The target is ribosome-binding factor A from Terriglobia.

Target sequence: MIVPIAATKLPQINAVITEVVTELSPDVVHIRYDIAHDWSGDLAIFFRVLLSDEAGNSRLQDVTTKLVRRLEERLDFPEMGLFAYYNFRSVSEQAVLQEKSWA

Starting nanobody, numbered sequentially along the chain rather than by an antibody scheme: QVQLQESGGGLVQAGGSLRLSCAASGNISSAEAMGWYRQAPGKEREFVAAIGALDRTNYADSVKGRFTISRDNAKNTVYLQMNSLKPEDTAVYYCASNLGEYWGQGTQVTVSS

This is the structural model for those sequences.
């Protein structure tokens, strides 16, 4: 059975997420993700990043730029065969939307 | 909350060009994945283009080389430059964000032969 390179990297991805969430606490509350094919059929990682209200309301660009930089410095997504996509939501936005994949 | 408003659609002759704009209101990051989709009469909505963090882009095969997605972070606006338009590009074009959770109302593009 052939296993995509990305599947062998899940422990590394999870470890880096834990480090980055800790480093950017309390601005980054948690990160969820899925690995799936994108719209062009390429394998991708889809990040769902939950932010504190303060970060999301008043420091969104700074916090999200730091987050992407920290993740991509430690995770070479092209080498893993992955495109990376990011979406962001604040705690208050999630409380209204209540979508399970962001919980 | 993010609200999206498309503009720039219209009627154009085959071989022509249009530039669609998607103005995002509310608090949206330049790293957010944004996309364009289209729906022709009687067809399902299909992917056209996406732009993500670090301005990485992805395109449907049918538009590669003709369409360019871009972003102006200062204006909170995403663009779709459509060149070498064909009648089969006729559709309502929708801007979307957050993995398709937020959608604009759509803008009509009609390409006549």
């Amino acid at each position: 059975m052939i296993v995509p390179i990305a599947a062998t990297k899940l422990p590394q991805i999870n470890a880096v997420i834990t480090e980055v969430v800790t480093e950017l606490s309390p601005d980054v509350v948690h990160i969820r993700y899925d690995i799936a094919h994108d719209w062009s059929g390429d394998l991708a990682i889809f990040f769902r990043v939950l932010l504190s209200d303060e970060a999301g309301n008043s420091r969104l660009q700074d916090v999200t730029t730091k987050l992407v930089r920290r993740l991509e410095e430690r995770l070479d997504f092209p080498e893993m065969g992955l495109f990376a996509y990011y979406n962001f939501r604040s705690v208050s936005e999630q409380a209204v939307l209540q979508e399970k994949s962001w919980a | 909350q993010v609200q999206l408003q498309e503009s720039g659609g219209g009627l154009v002759q085959a071989g022509g060009s249009l530039r669609l704009s998607c103005a995002a209101s509310g608090n949206i990051s330049s790293a957010e994945a944004m996309g364009w989709y289209r729906q022709a009469p009687g067809k399902e909505r299909e992917f056209v283009a996406a732009i993500g963090a670090l301005d990485r882009t992805n395109y449907a095969d049918s538009v590669k080389g003709r369409f360019t997605i871009s972003r102006d972070n200062a204006k909170n606006t995403v663009y779709l430059q459509m060149n070498s338009l064909k009648p089969e590009d006729t559709a309502v074009y929708y801007c979307a964000s957050n993995l398709g959770e937020y959608w604009g109302q759509g803008t009509q593009v009609t390409v006549s032969s």

Nothing here is measured: every structure and every effect on binding is a computed prediction.

## Variant 1: E101D

It would seem that E101D leaves predicted affinity for the target about where it was. In CDR3 of the binder, E101 forms a salt bridge with target R89. The shorter aspartate keeps that bridge, although its carboxylate also lies near the like charge of target E99. Either acid appears to serve here. The parent sequence, meaning the best design so far, remains the starting nanobody.

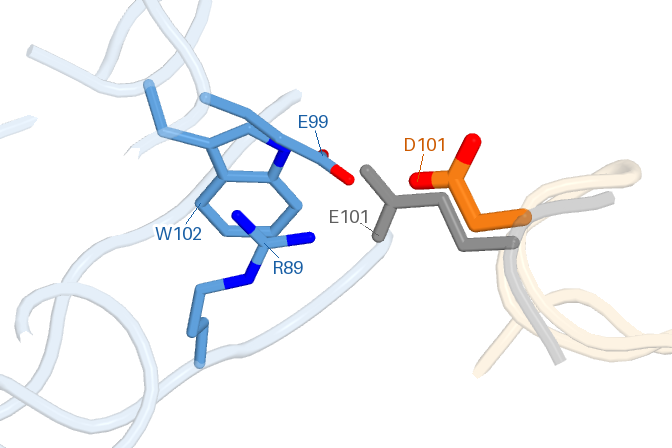
E101D with target R89, E99 and W102, showing the old side chain in gray, the new one in orange and the target residues in blue. The close-ups each come from a single predicted structure, whose polar contacts are dashed; the description keeps to bonds found in a majority of the models.

## Variant 2: S29Y

Taken alone, the S29Y variant is predicted to bind far less tightly than the parent sequence. Binder S29, in CDR1, nestles against target L60, T64 and F88 and hydrogen-bonds to T64. With tyrosine, the prediction gives no reliable placement, so the new contacts cannot be read. A large aromatic ring probably does not fit a space that suits serine, and S29 stays.

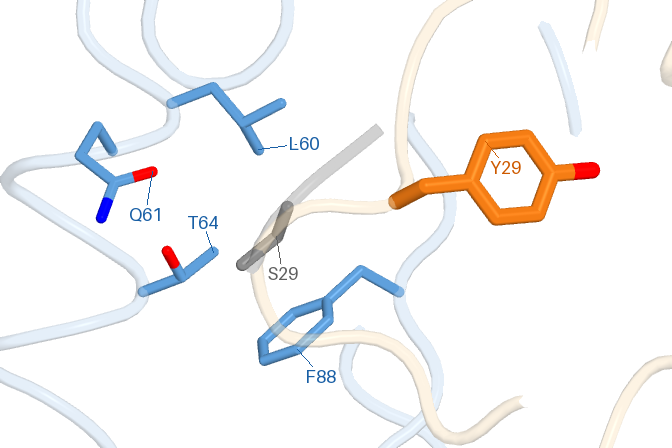
S29Y with target L60, Q61, T64 and F88.

## Variant 3: L99G

When L99G is introduced, modelled binding is essentially unchanged. Binder L99, in CDR3, lies against target F46 and N87. Glycine gives up that side-chain packing and makes a backbone hydrogen bond to N87. Either the new bond offsets the loss or the leucine contributes little. The substitution is not carried forward.

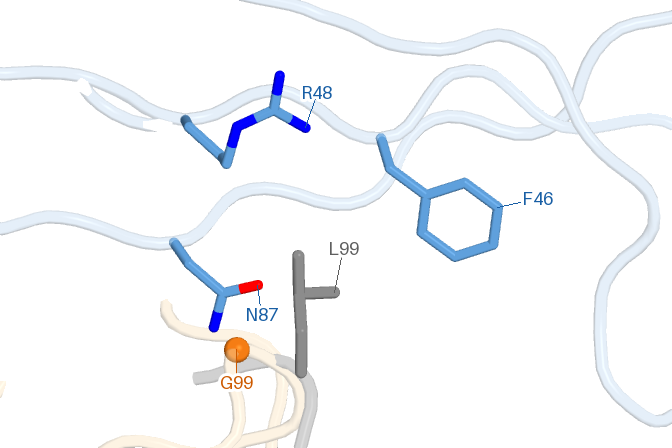
L99G with target F46, R48 and N87.

## Variant 4: L99V

The predicted interface after L99V is plausibly as stable as before. The shorter, branched valine touches target W39 in place of the F46 and N87 that leucine reaches. With leucine, valine and glycine all faring alike, hydrophobic bulk at binder position 99 seems to matter little in this setting. The parent sequence keeps L99.

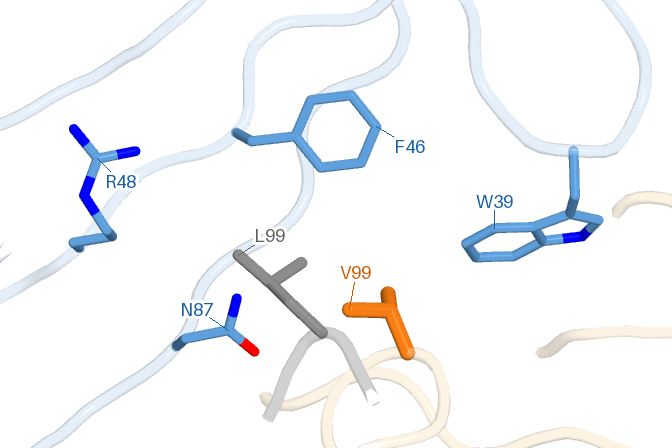
L99V with target W39, F46, R48 and N87.

## Variant 5: N58K

N58K appears to leave predicted affinity much higher. In CDR2, binder N58 hydrogen-bonds to target D38, S40 and Y85. Lysine keeps a hydrogen bond to S40, forms salt bridges with both D38 and D42, and rests against F83. Elsewhere, binder R56 gains contact with target F83, and binder L99 trades target N87 for Y85.

The likely reason for the gain is charge complementarity. The two target aspartates flank the W39–S40 loop, and lysine brings them a positive charge that asparagine lacks, on a hydrocarbon stem that can lie along an aromatic ring. N58K is carried into the parent sequence.

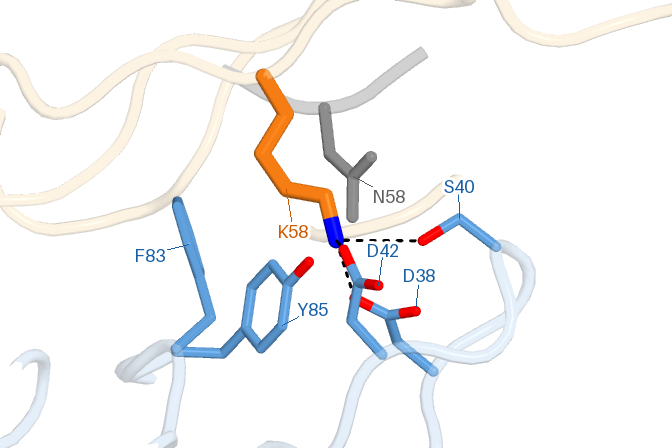
N58K with target D38, S40, D42, F83 and Y85.

## Variant 6: I28Q

The I28Q variant may well bind as tightly as the parent sequence, according to the prediction. Binder I28, in CDR1, only grazes target L60 and Q61, and glutamine does the same. A side chain so little involved can apparently be hydrophobic or polar. I28 is retained.

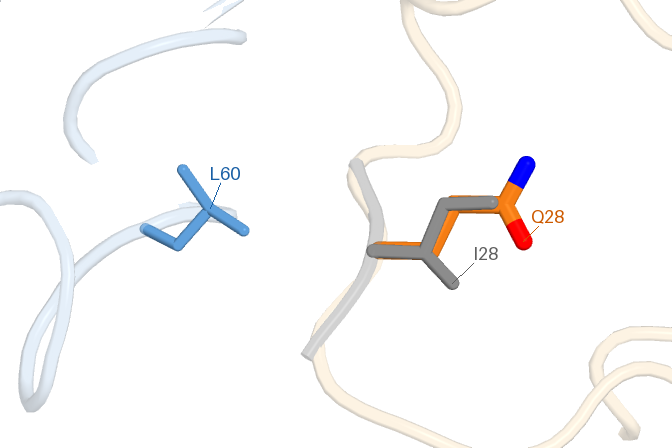
I28Q with target L60.

## Variant 7: E32D

With E32D in the parent sequence, computed binding is weakened. Binder E32, in CDR1, lies against target F88 and hydrogen-bonds to its backbone. Aspartate has the same charge but is a methylene shorter, and it only skims target Y86, N87 and F88. This suggests that reach to the target strand matters and that charge alone is not enough. E32 stays.

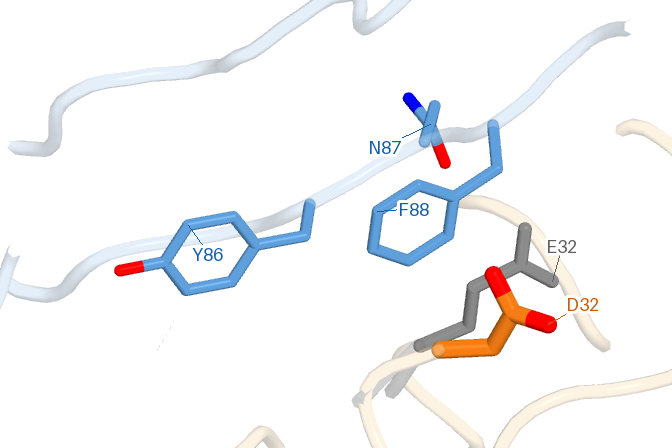
E32D with target Y86, N87 and F88.

## Variant 8: L99D

After L99D, the modelled interface is plausibly more stable. In the current parent sequence, binder L99 contacts target W39, F46 and Y85. Aspartate keeps these neighbors, adds contact with D38, and hydrogen-bonds to the backbone of W39.

The surroundings also adjust. Binder R45 comes against target W39, binder N98 bonds to the backbone of target Y86, and binder E101 bonds to target N87. Meanwhile binder N27, F47 and R56 lose contact with target L60, W39 and F83, respectively.

Placing an acid near target D38 would ordinarily carry a cost. The backbone hydrogen bond, which a leucine side chain cannot make, may outweigh it, and binder K58 may temper the repulsion by pairing with D38. L99D joins N58K in the parent sequence.

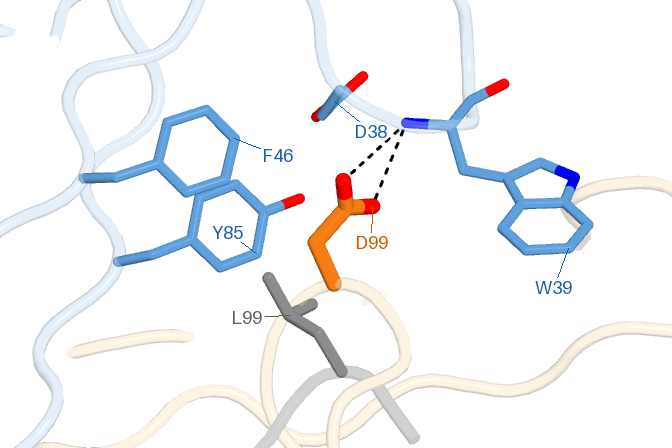
L99D with target D38, W39, F46 and Y85.

## Variant 9: A50Y

It would seem that A50Y leaves predicted affinity far lower. Binder A50, at the start of CDR2, has only marginal contact with target F83. Tyrosine reaches target W39 and Y85, and binder N98 gains a hydrogen bond to target N87, but binder D99 loses contact with target Y85 and is no longer close to D38. The added aromatic contacts look favorable and do not themselves explain the drop. One possibility is that the ring crowds a region already well filled. A50 is kept.

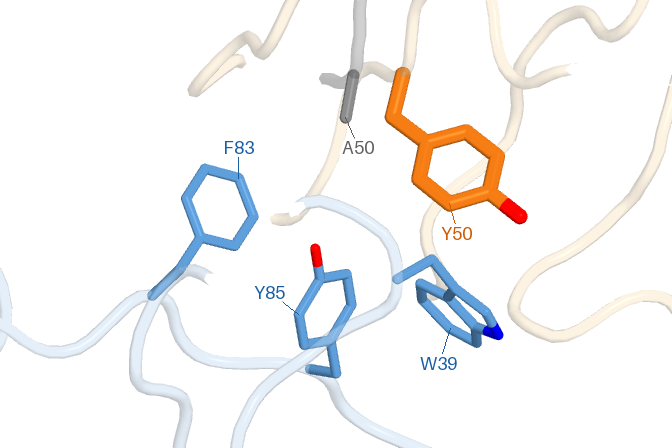
A50Y with target W39, F83 and Y85.

## Variant 10: N98E

On its own, N98E is expected to make the nanobody bind less tightly than the parent sequence. Binder N98, in CDR3, hydrogen-bonds to the backbone of target Y86. Glutamate loses this bond and lies against target W39 and Y85. Binder N27 and E32 gain contacts, but framework residues Y37 and R45 release target W39, and framework F47 leaves target S40.

An amide can donate a hydrogen bond where a carboxylate cannot, and a second acid beside binder D99 may unsettle the hold on the target loop. N98 remains.

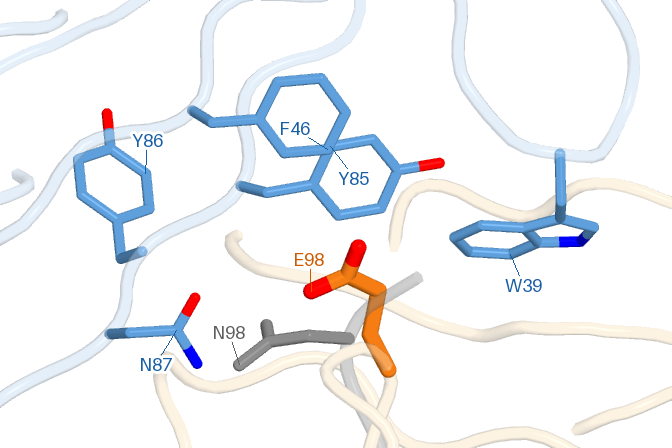
N98E with target W39, F46, Y85, Y86 and N87.

## Variant 11: S29A

When S29A is introduced, predicted binding is greatly weakened. Alanine touches target L60, T64 and F88 just as binder S29 does, but has no hydroxyl to bond with T64. Binder I28 and E32 pick up hydrogen bonds, while binder R45 loses target W39 and binder N98 loses its bond to target Y86.

Since alanine should fit wherever serine does, the result points to the hydroxyl, perhaps as an anchor for the position of CDR1. Small size alone is apparently insufficient, and S29 stays.

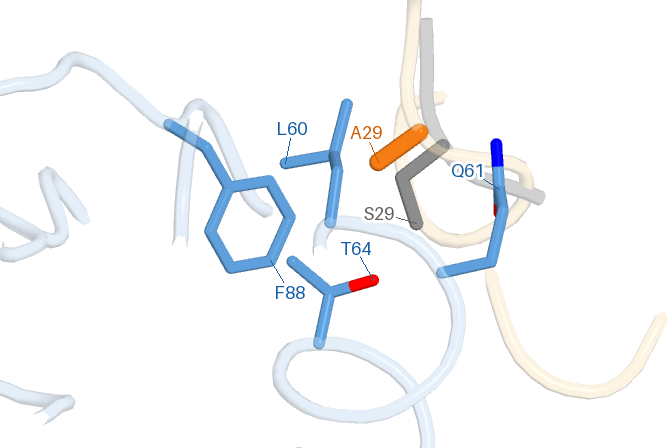
S29A with target L60, Q61, T64 and F88.

## Variant 12: L54Q

The computed interface after L54Q is much less stable. Binder L54, in CDR2, sits against V68 and E72 on a target helix, whereas glutamine scarcely meets either. CDR1 gains some contacts, but binder Y37, R45 and F47 lose theirs with the target's W39–S40 loop. Leucine probably covers the valine and the nonpolar stem of the glutamate in a way that a polar amide cannot. The parent sequence keeps L54.

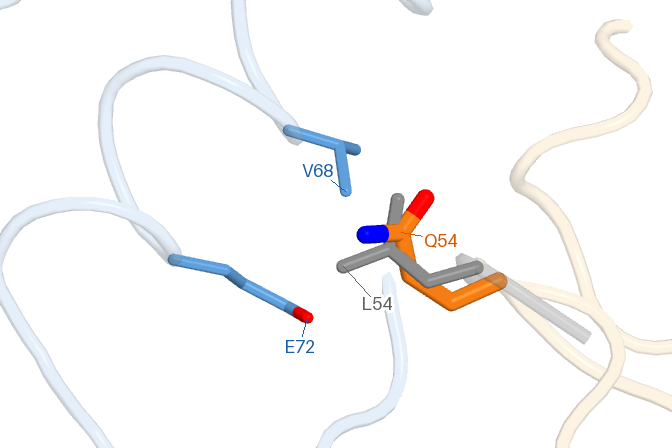
L54Q with target V68 and E72.

## Variant 13: S29V

S29V appears to leave predicted affinity lower. Valine at this CDR1 position keeps the contacts with target L60, T64 and F88 but, like alanine, cannot hydrogen-bond to T64. The penalty is milder than for alanine, possibly because the extra methyl groups recover some packing. Both results support a role for the serine hydroxyl, and S29 is retained.

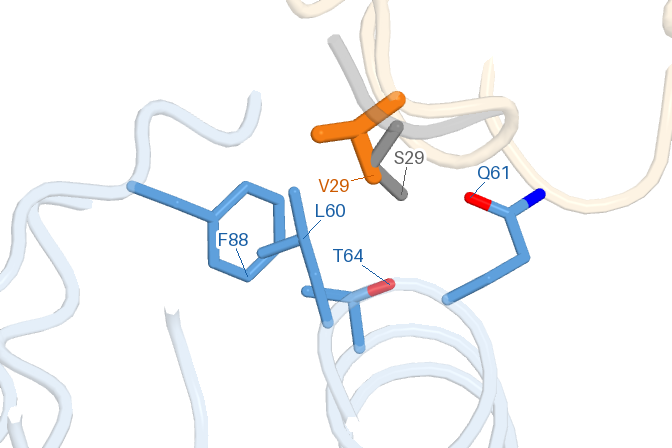
S29V with target L60, Q61, T64 and F88.

## Variant 14: E32G

Taken alone, the E32G variant is expected to bind far less tightly than the parent sequence. In this parent, binder E32 rests against target F88 without the earlier backbone hydrogen bond. Glycine makes only glancing contact with target Y86 and F88. Binder N27, A31 and F47 gain contacts, while binder R45 loses target W39 and binder D99 leaves target D38.

As with aspartate, shortening the side chain seems to cost contact with F88, and glycine may also loosen CDR1. E32 stays.

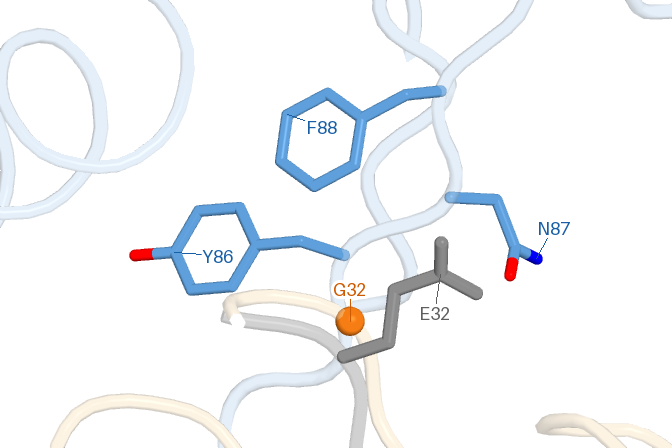
E32G with target Y86, N87 and F88.

## Variant 15: S30N

Introducing S30N leaves modelled binding essentially unchanged. Binder S30, in CDR1, hydrogen-bonds to target Q61 through both backbone and side chain. Asparagine preserves this arrangement, and the backbone of binder I28 also bonds to Q61, with no evident benefit. The substitution is not carried forward.

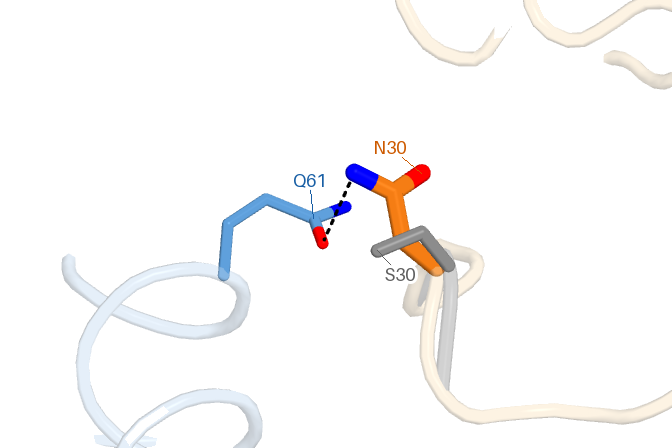
S30N with target Q61.

## Variant 16: S30D

The interface after S30D is predicted to be about as stable as before. Aspartate keeps the backbone hydrogen bond from binder position 30 to target Q61 but loses the side-chain bond. That bond therefore seems dispensable, in contrast to the one made by neighboring S29. The parent sequence keeps S30.

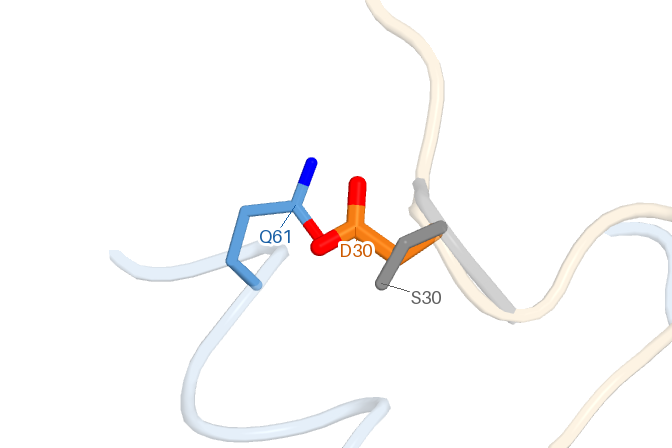
S30D with target Q61.

## Variant 17: D99G

It would seem that D99G leaves predicted affinity lower. Binder D99 contacts target D38, W39, F46 and Y85 and bonds to the W39 backbone, while glycine only brushes W39. Binder N27 regains target L60, but framework R45 and W103 both lose target W39.

Removing the repulsion with D38 evidently does not make up for these losses. Glycine matched leucine in the starting nanobody yet falls short of aspartate here, which fits the idea that aspartate supplies a polar interaction that both lack. D99 stays.

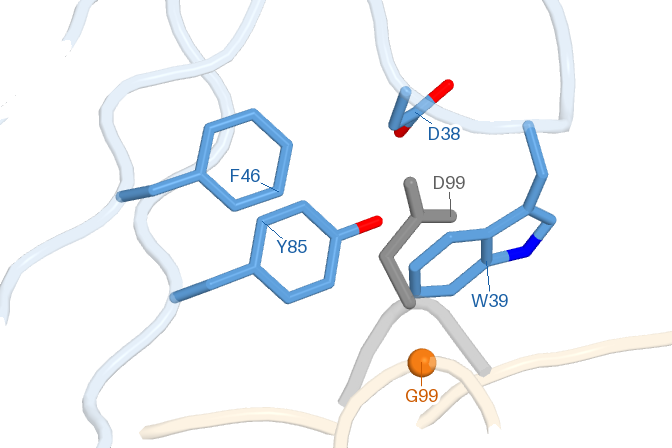
D99G with target D38, W39, F46 and Y85.

## Overall best design

The best design carries N58K and L99D. It is predicted to bind much more tightly than the starting nanobody, and its interface is modelled with confidence.

Final sequence: QVQLQESGGGLVQAGGSLRLSCAASGNISSAEAMGWYRQAPGKEREFVAAIGALDRTKYADSVKGRFTISRDNAKNTVYLQMNSLKPEDTAVYYCASNDGEYWGQGTQVTVSS

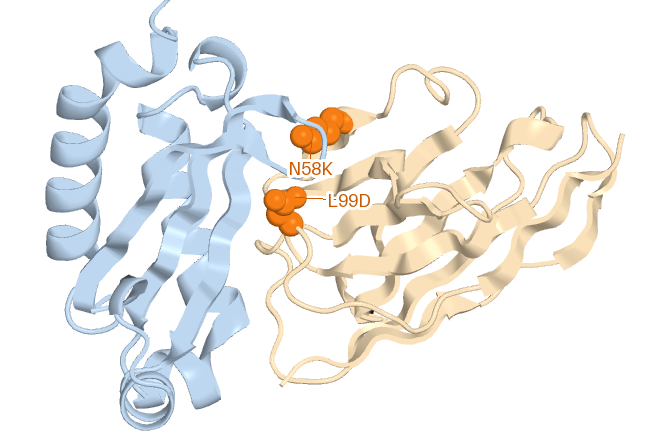
The whole final complex, with the target in pale blue, the binder in pale orange and the side chains that differ from the start as orange spheres.

## What the predictions favor

Around the target's W39–S40 loop, the predictions favor a long, positive side chain at binder position 58, where lysine pairs with target D38 and D42. With that lysine present, they favor aspartate at binder position 99, bonded to the backbone of target W39. Binder framework residues Y37, R45, F47 and W103 also contact this loop, and several of the poorer variants lose part of that hold.

Along the target's helical face, they favor serine at binder position 29 for its small size and its hydrogen bond to target T64, and hydrophobic leucine at position 54 against target V68 and E72. Binder R56 forms a salt bridge with E72, though it is not varied here. On the target strand from Y85 to F88, they favor glutamate at binder position 32, long enough to reach F88, and asparagine at position 98, bonded to the Y86 backbone. Binder positions 28, 30 and 101 tolerate the substitutions tried without gaining from them.

The changes to avoid in the binder are bulky rings at positions 29 and 50, loss of the hydroxyl at 29, shorter side chains at 32, polar glutamine at 54, glutamate at 98, and removal of the aspartate side chain at 99.